Side-chain changes in a minibinder against a DUF6292 protein

The target is a DUF6292 domain-containing protein from Saccharomonospora: MEWELGSADPVVRGLRNYVRNVVETLGLNGDSSFVQSEPLTLYLAVDGHLPDYPNRDVALLWDEQHGWAGALETGCGEDLIVVSYLGDDPLPKPEIVAAYTVALLRGESPGQPVPPEFPVAEVRRGLRWMARTPDLAGSVGGRRGGAGEPVVGVPAKAS

The starting minibinder, our first reference, has 64 residues: MSQAALKKEALRKGRELAKEEGIENYEIEVRFSTDPENPNMYAVQLYPKDGTPLVQRYYEIQPQ

Folding the sequences together gives this model.
Amino acid sequence: MEWELGSADPVVRGLRNYVRNVVETLGLNGDSSFVQSEPLTLYLAVDGHLPDYPNRDVALLWDEQHGWAGALETGCGEDLIVVSYLGDDPLPKPEIVAAYTVALLRGESPGQPVPPEFPVAEVRRGLRWMARTPDLAGSVGGRRGGAGEPVVGVPAKAS
Amino acid sequence: MSQAALKKEALRKGRELAKEEGIENYEIEVRFSTDPENPNMYAVQLYPKDGTPLVQRYYEIQPQ
Repeated sequence: MEWELGSADPVVRGLRNYVRNVVETLGLNGDSSFVQSEPLTLYLAVDGHLPDYPNRDVALLWDEQHGWAGALETGCGEDLIVVSYLGDDPLPKPEIVAAYTVALLRGESPGQPVPPEFPVAEVRRGLRWMARTPDLAGSVGGRRGGAGEPVVGVPAKAS
Repeated sequence: MSQAALKKEALRKGRELAKEEGIENYEIEVRFSTDPENPNMYAVQLYPKDGTPLVQRYYEIQPQ
């Protein structure tokens, strides 16, 4: 099987730019995560454990339909068990993802148990914008589908 | 292989590839095959931050 070298898809580039900013905000290295193009997802290994599960590794998961989630690994690479979804925004500012992660690791039950459902086309539009503006990926927040292209003359805070 | 085991293995392969190629600062992309005739393959792609060319290697998913 031969696949083309590199990803030309701006959606995938946008996700790489976004996760780079998240990883940096968490104080992690690029070797703690990867993006995947089909299905469009990311996996991020975090340091630490939930207090109630001290023997299970913790990961952050993301997909374009449900956004961020915290998950437990069952040691030797068994199934992932989602403990909660961040909710509200599929592409929140990296600081919001970091706060969610810290709350998870402290046992505070952040986020929501029911997976949110995000409009995939709007999520992808936001990622394409982040491919063009790598330093701003996630810095404006993705609320209200605002992860899409900036609108000239219209503030992002209309809801 | 479980989803968690597969993701951790892909990450490990990326780190191994980086060490073999002498790449210290990089980002990882993983692409699982969408070809129904070759469903057990994936590629690990390293994007060096210093602008050197992308490095890629193919791997086979272990049967469970």

All structures and binding effects here are computed predictions, with nothing measured at the bench.

The first mutant carries Y47F, in the binder's second strand, where Tyr47 lies against target Arg16 and hydrogen-bonds to the backbone of target Ser7. It would seem that Y47F leaves predicted affinity about where it was, so the reference stands. The ring still rests on Arg16 while the hydrogen bond goes, which suggests that the hydroxyl contributes little.

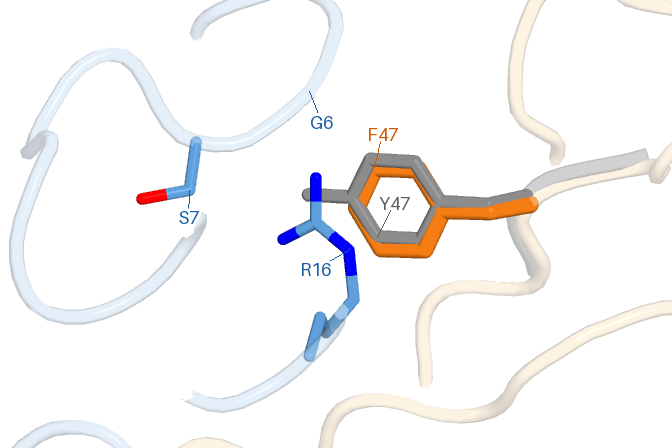
Y47F beside target Gly6, Ser7 and Arg16, with the old side chain in gray, the new one in orange and target residues in blue. Each close-up shows one of several predicted models, with close polar atoms joined by dashes; only those that persist from model to model count as bonds in the text.

Next come Q3N, V30H and L54H together. Binder Gln3, in the helix, grazes target Asp79, and Leu54, in a loop, leans on target Leu5. Val30, in the binder's first strand, sits against target Phe34 and pairs backbone to backbone with target Val35. In this mutant the modelled interaction is greatly weakened. No reliable bound arrangement emerges. A polar histidine may suit the surface of Phe34 poorly, but its effect cannot be separated from the others.

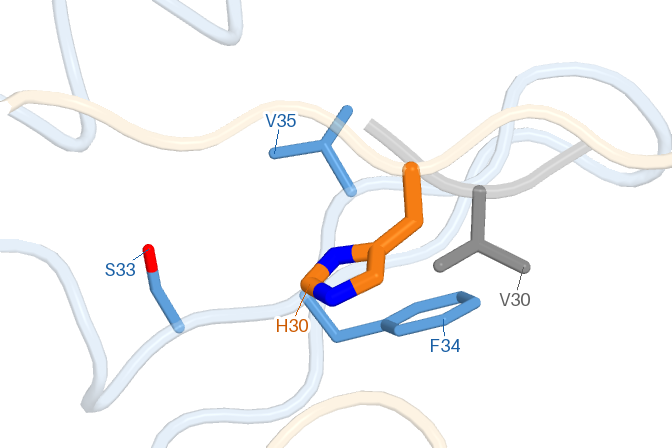
V30H with target Ser33, Phe34 and Val35.

Another mutant combines E29N, N38V and Y47G. Glu29, in the binder's first strand, forms a salt bridge with target Arg16 and touches target Val35. Binder loop residue Asn38 just reaches target Met1, and Tyr47 meets target Ser7 and Arg16. Predicted binding is worse than that of the reference. The new contacts are uncertain, though losing both a charge partner and a ring beside Arg16 is a plausible cause.

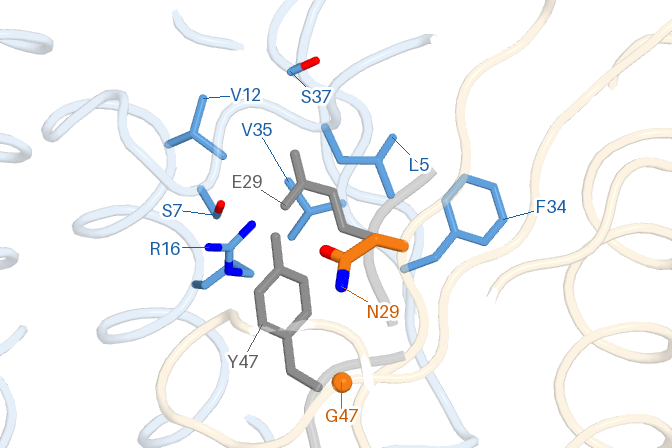
E29N and Y47G among target residues including Ser7, Arg16 and Val35.

Q3G, K8H and E29R alter the binder's helix and first strand. Gln3 is at the edge of target Asp79, Lys8 forms salt bridges with target Asp57 and Glu73, and Glu29 pairs with target Arg16. These changes would seem to leave computed affinity far lower. The binder cannot be placed with confidence. I suspect electrostatics, since a mostly neutral histidine replaces a cation and an arginine would face Arg16, but no change is isolated.

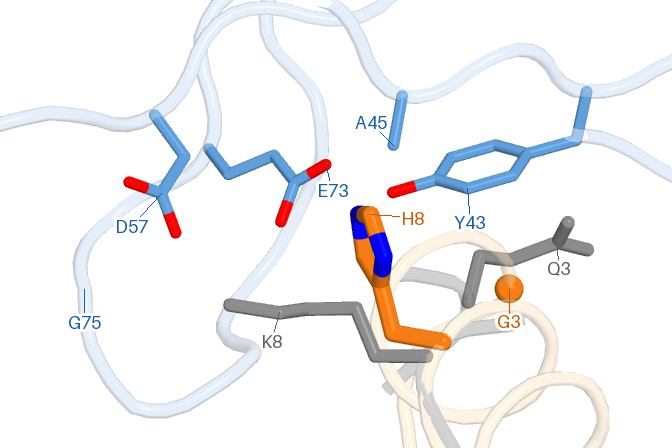
K8H and Q3G, overlaid on the reference pose, near target Tyr43, Asp57 and Glu73.

K7Y changes a helix lysine that lies across target Phe34 and Tyr43. In this mutant the predicted interaction is strengthened, and it becomes the reference. Tyr7 keeps both aromatic neighbours, reaches target Leu80 and hydrogen-bonds to target Gln36, while binder Ala4 picks up target Glu73. In this background the ring probably helps by making contacts that the lysine misses.

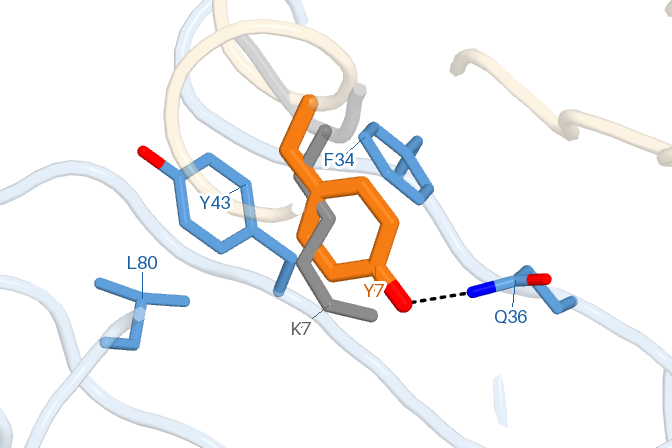
K7Y with target Phe34, Gln36, Tyr43 and Leu80.

V30I adds a carbon to the binder valine that touches target Phe34 and pairs with the backbone of target Val35. Binding is expected to be worse than that of the reference, so valine stays. Isoleucine makes the same contacts, which leaves the loss unexplained, although space beside the paired strands may be tight.

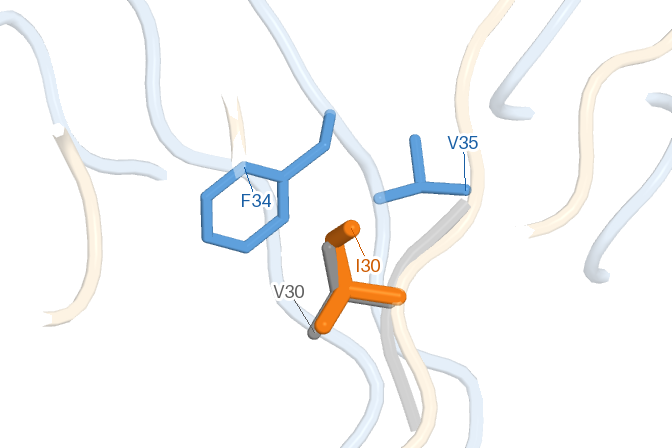
V30I beside target Phe34 and Val35.

E27K reverses a charge in the first strand, where binder Glu27 lies along target Arg20 and forms a salt bridge with it. It appears that E27K leaves predicted affinity much lower. There is no dependable complex to inspect, but the natural inference is that attraction to this arginine on the target's helix has turned into repulsion.

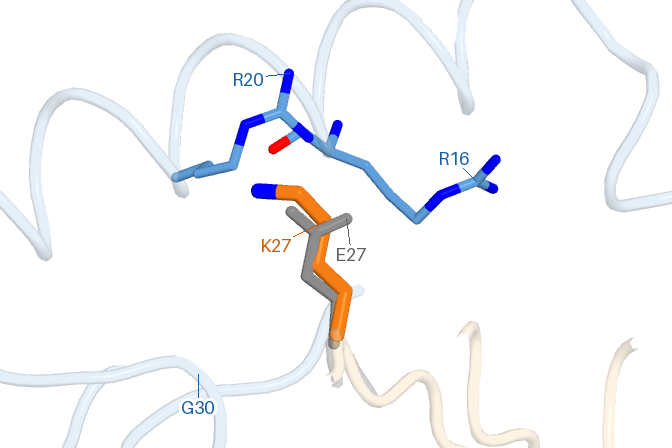
E27K, overlaid on the reference pose, with target Arg16, Arg20 and Gly30.

Y7A, L11F and R15M run along one face of the binder's helix. Tyr7 contacts target Phe34, Gln36, Tyr43 and Leu80; Leu11 nestles among target Ser32, Ser33, Phe34 and Tyr43; and Arg15 hydrogen-bonds to the backbone of target Asp31. In this mutant the computed interaction is severely weakened, and the binding geometry is unresolved. Lost packing at position 7, crowding at 11 and a missing hydrogen bond at 15 could all contribute.

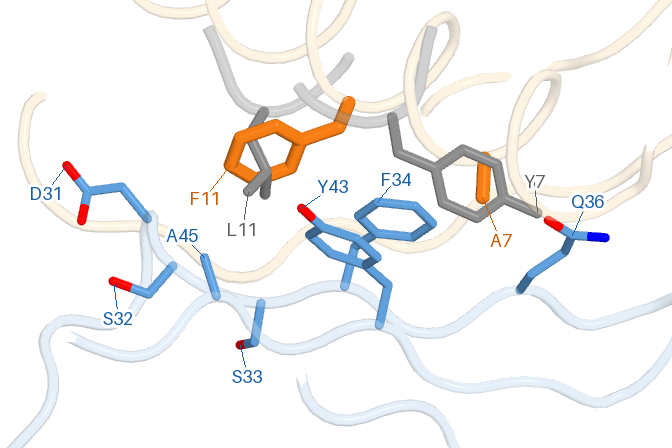
L11F and Y7A with target residues including Ser32, Phe34, Gln36 and Tyr43.

L11T changes only the leucine seated against target Ser32, Ser33, Phe34 and Tyr43. Predicted binding is far worse than that of the reference. No trustworthy placement results. Threonine is shorter, more polar and less comfortable in a helix, so it probably fails to cover the target's aromatic rings as leucine does.

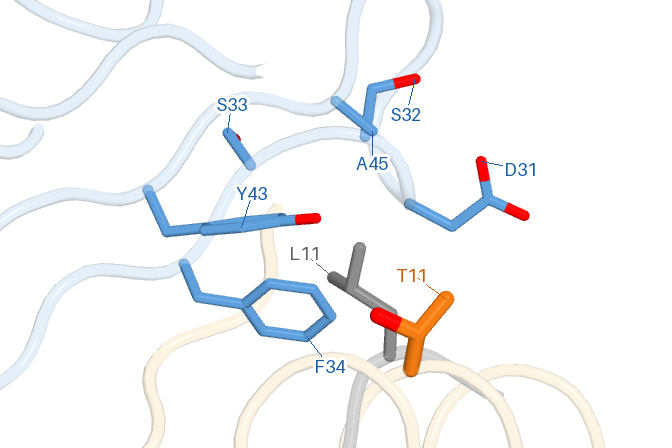
L11T with target residues including Ser32, Ser33, Phe34 and Tyr43.

V44S affects a valine in the binder's second strand that has no persistent contact with the target. It would seem to leave modelled affinity about level, and is not kept. Serine makes no regular contact either. Binder Gln45 gains a hydrogen bond to the backbone of target Glu4, and binder Leu54 meets target Leu5, without evident benefit.

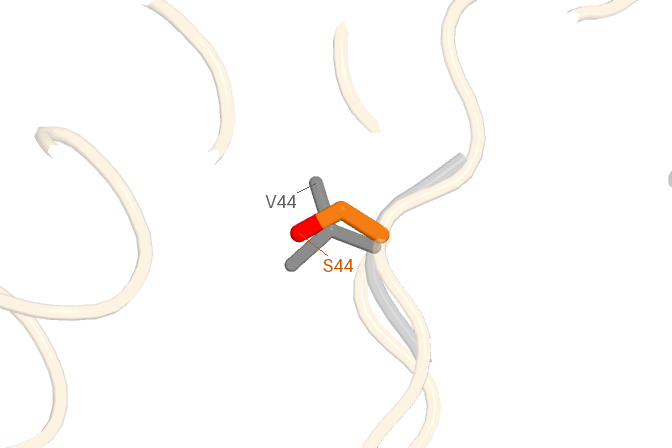
V44S, with no target residue near enough to draw.

R31Q lies in the first strand, where the reference's Arg31 rests on target Trp3 and hydrogen-bonds to the backbone of target Gly6. In this mutant the predicted interaction is greatly strengthened, and the change joins K7Y in the reference. Gln31 keeps Trp3, fits against target Gln36 and Glu38, and hydrogen-bonds to target Gln36 and Ser37 and to the backbone of Ser37 and Glu38. Binder Phe32 trades its packing against Gln36 for a backbone hydrogen bond, while Tyr7 loses its bond to that residue. The likely advantage is that a compact amide, both donor and acceptor, matches the polar groups where the target's strand becomes a loop.

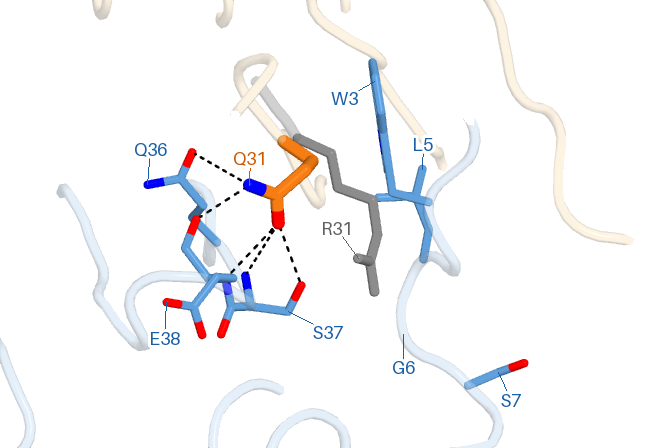
R31Q with target residues including Trp3, Gln36, Ser37 and Glu38.

A10V enlarges a helix alanine that now only brushes target Phe34. Computed binding is about equal to that of the reference, which keeps alanine. Valine does settle against Phe34, but binder Gln31 loses its bond to the backbone of target Ser37, so gains and losses may cancel.

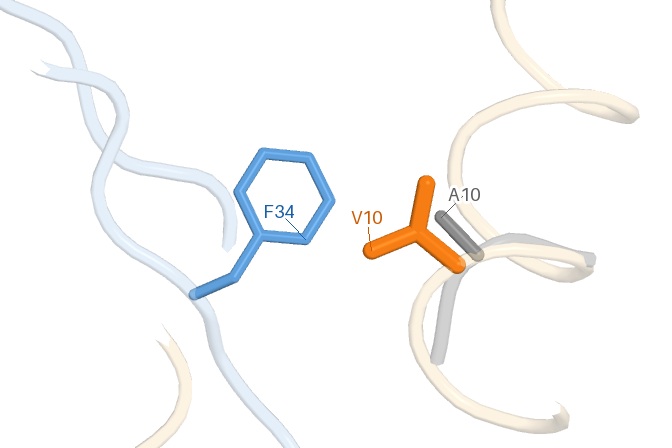
A10V beside target Phe34.

G14S, Y26F and Y58V are spread across the binder. Gly14, in the helix, has no consistent target partner; Tyr26, in the first strand, touches target Asp31; and Tyr58, in the third, lies against target Trp3. Together they would seem to leave predicted affinity higher, and all three enter the reference. Phe26 and Val58 keep the same partners, Ser14 gains none, and binder Glu29 loses its salt bridge to target Arg16. The contacts do not explain the gain, and no single change can be credited.

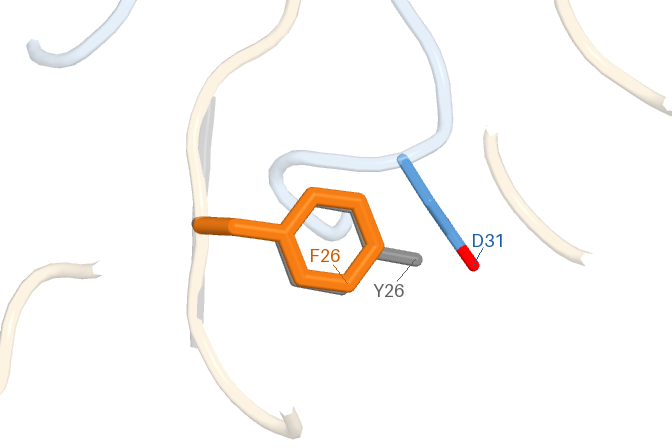
Y26F beside target Asp31.

K8Q, Q31L and Q56N each replace a polar binder residue. Lys8 pairs with target Asp57 and Glu73, Gln31 bonds to the target from Gln36 to Glu38, and Gln56, in the third strand, bonds to the backbone of target Trp3. In this mutant the modelled interaction is weakened. Gln8 hydrogen-bonds to target Tyr43 in place of the salt bridges, Leu31 retains only packing with target Trp3 and Leu5, and Asn56 scarcely reaches Leu5. The lost polar contacts probably account for it, in unknown shares.

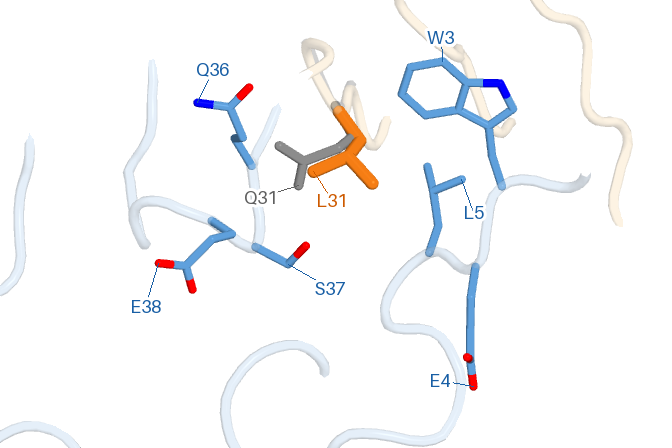
Q31L with target residues including Trp3, Leu5, Gln36 and Glu38.

Y7K restores the starting lysine where binder Tyr7 lies against target Phe34, Tyr43 and Leu80. Expected binding is much the same as that of the reference, so tyrosine stays. Lysine now reaches the same partners, including Leu80, and tyrosine's hydrogen bond to target Gln36 is already absent from the reference. That may be why the ring's earlier advantage no longer shows: a side chain's value depends on the rest of the design.

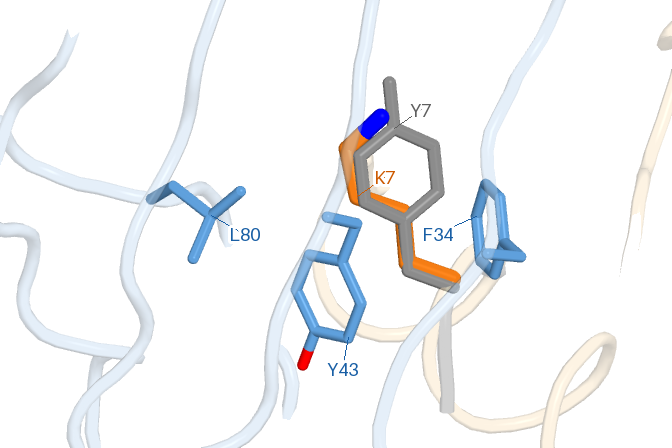
Y7K with target Phe34, Tyr43 and Leu80.

L11Q, Q31T and Y42F come as a set. Binder Leu11 covers target Ser32 through Phe34 and Tyr43, Gln31 bonds to target Gln36 through Glu38, and Tyr42, in the second strand, skims target Trp3. The set appears to leave computed affinity far lower. Gln11 swaps packing for hydrogen bonds to the backbone of target Asp31 and Ser32, Thr31 keeps only Trp3, and Phe42 remains marginal. Losses at positions 11 and 31 are the likely cause, and new polar contacts do not seem to compensate.

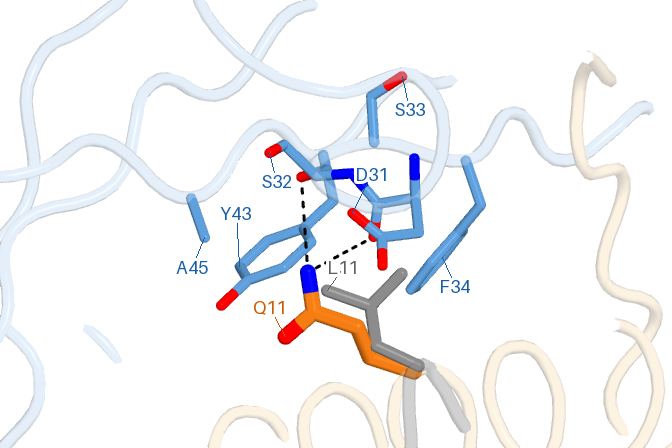
L11Q with target residues including Asp31, Ser32, Phe34 and Tyr43.

Q3H sits at the start of the binder's helix, where Gln3 now touches target Asp79 and bonds to it through its own backbone. Predicted binding is worse than that of the reference. Histidine preserves those contacts and even adds a hydrogen bond to Asp79, so the local contacts offer no explanation.

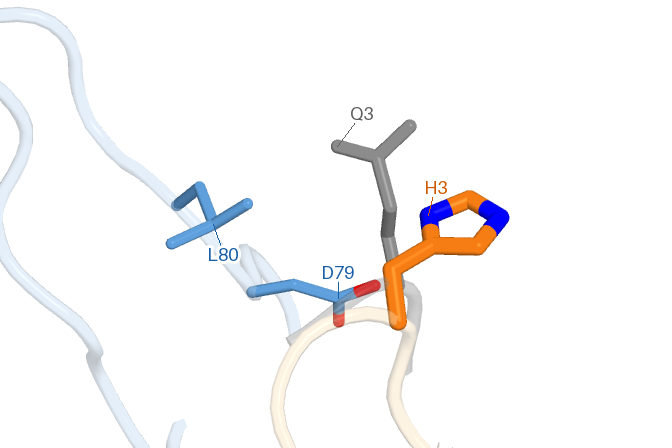
Q3H beside target Asp79 and Leu80.

I61P replaces a loop isoleucine near the binder's C terminus that has no lasting target contact. In this mutant the computed interaction is weakened. Proline also stays clear of the target, yet binder Gln31 loses its packing with target Glu38 and its bond to the backbone of target Ser37. Proline's constrained backbone may disturb the interface indirectly.

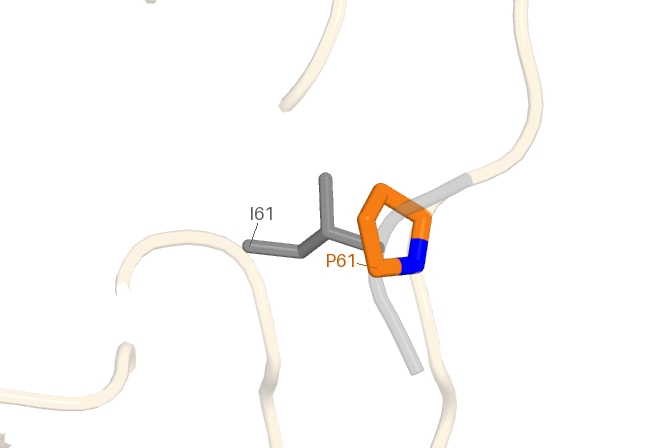
I61P, with no target residue within drawing distance.

A4W puts a large ring on the helix where binder Ala4 meets target Glu73 and Leu80. It would seem to leave predicted affinity essentially unchanged, and alanine stays. Tryptophan additionally reaches target Val58, Ala59, Ala71 and Leu72, but packing is lost between binder Lys8 and target Asp57, and between binder Leu11 and target Phe34. The ring perhaps gains its surface at its neighbours' expense.

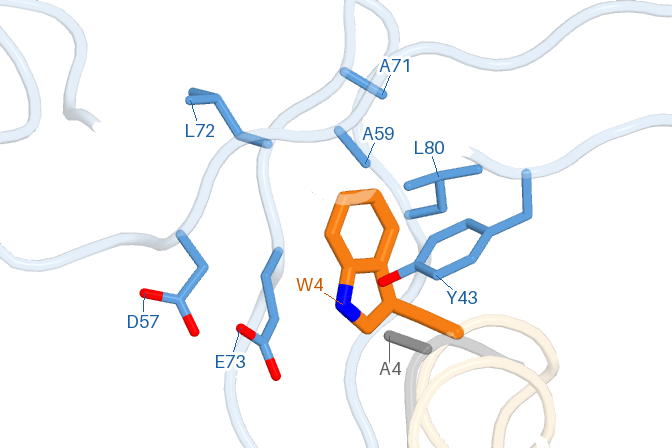
A4W with target residues including Ala59, Ala71, Leu72, Glu73 and Leu80.

The best design overall carries K7Y, G14S, Y26F, R31Q and Y58V, and is predicted to bind far better than the start: MSQAALYKEALRKSRELAKEEGIENFEIEVQFSTDPENPNMYAVQLYPKDGTPLVQRVYEIQPQ

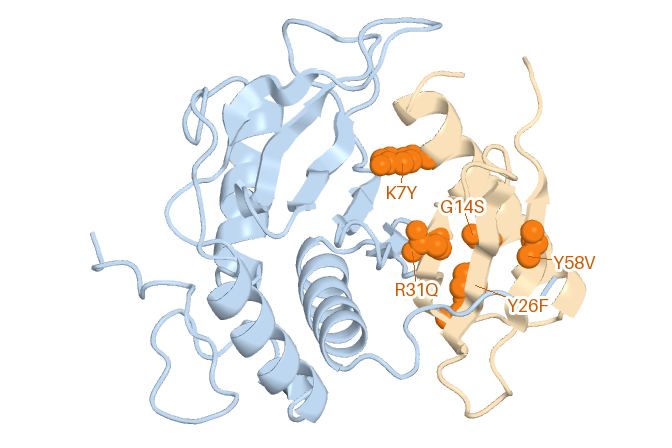
The whole final complex, with the target in pale blue, the binder in pale orange and side chains that differ from the start as orange spheres.

The predictions favor a binder whose first strand pairs with the backbone of target Val35 through positions 28 and 30, while its helix covers target Phe34 and Tyr43. The clearest preferences are leucine at binder position 11 against those rings, glutamate at 27 facing target Arg16 and Arg20, and glutamine at 31 to hydrogen-bond with target Gln36 through Glu38. Valine is preferred to isoleucine at 30. Tyrosine at 7 helps or ties with lysine, depending on the background. Lysine at 8, facing target Asp57 and Glu73, and the trio of binder Ser14, Phe26 and Val58 are supported only by combined changes.

The predictions disfavor a positive charge at binder position 27, a polar residue at 11, extra bulk at 30, histidine at 3 and proline at 61. They are largely indifferent to the hydroxyl at 47, serine at 44, valine at 10 and tryptophan at 4, so extra contact alone does not ensure better predicted binding.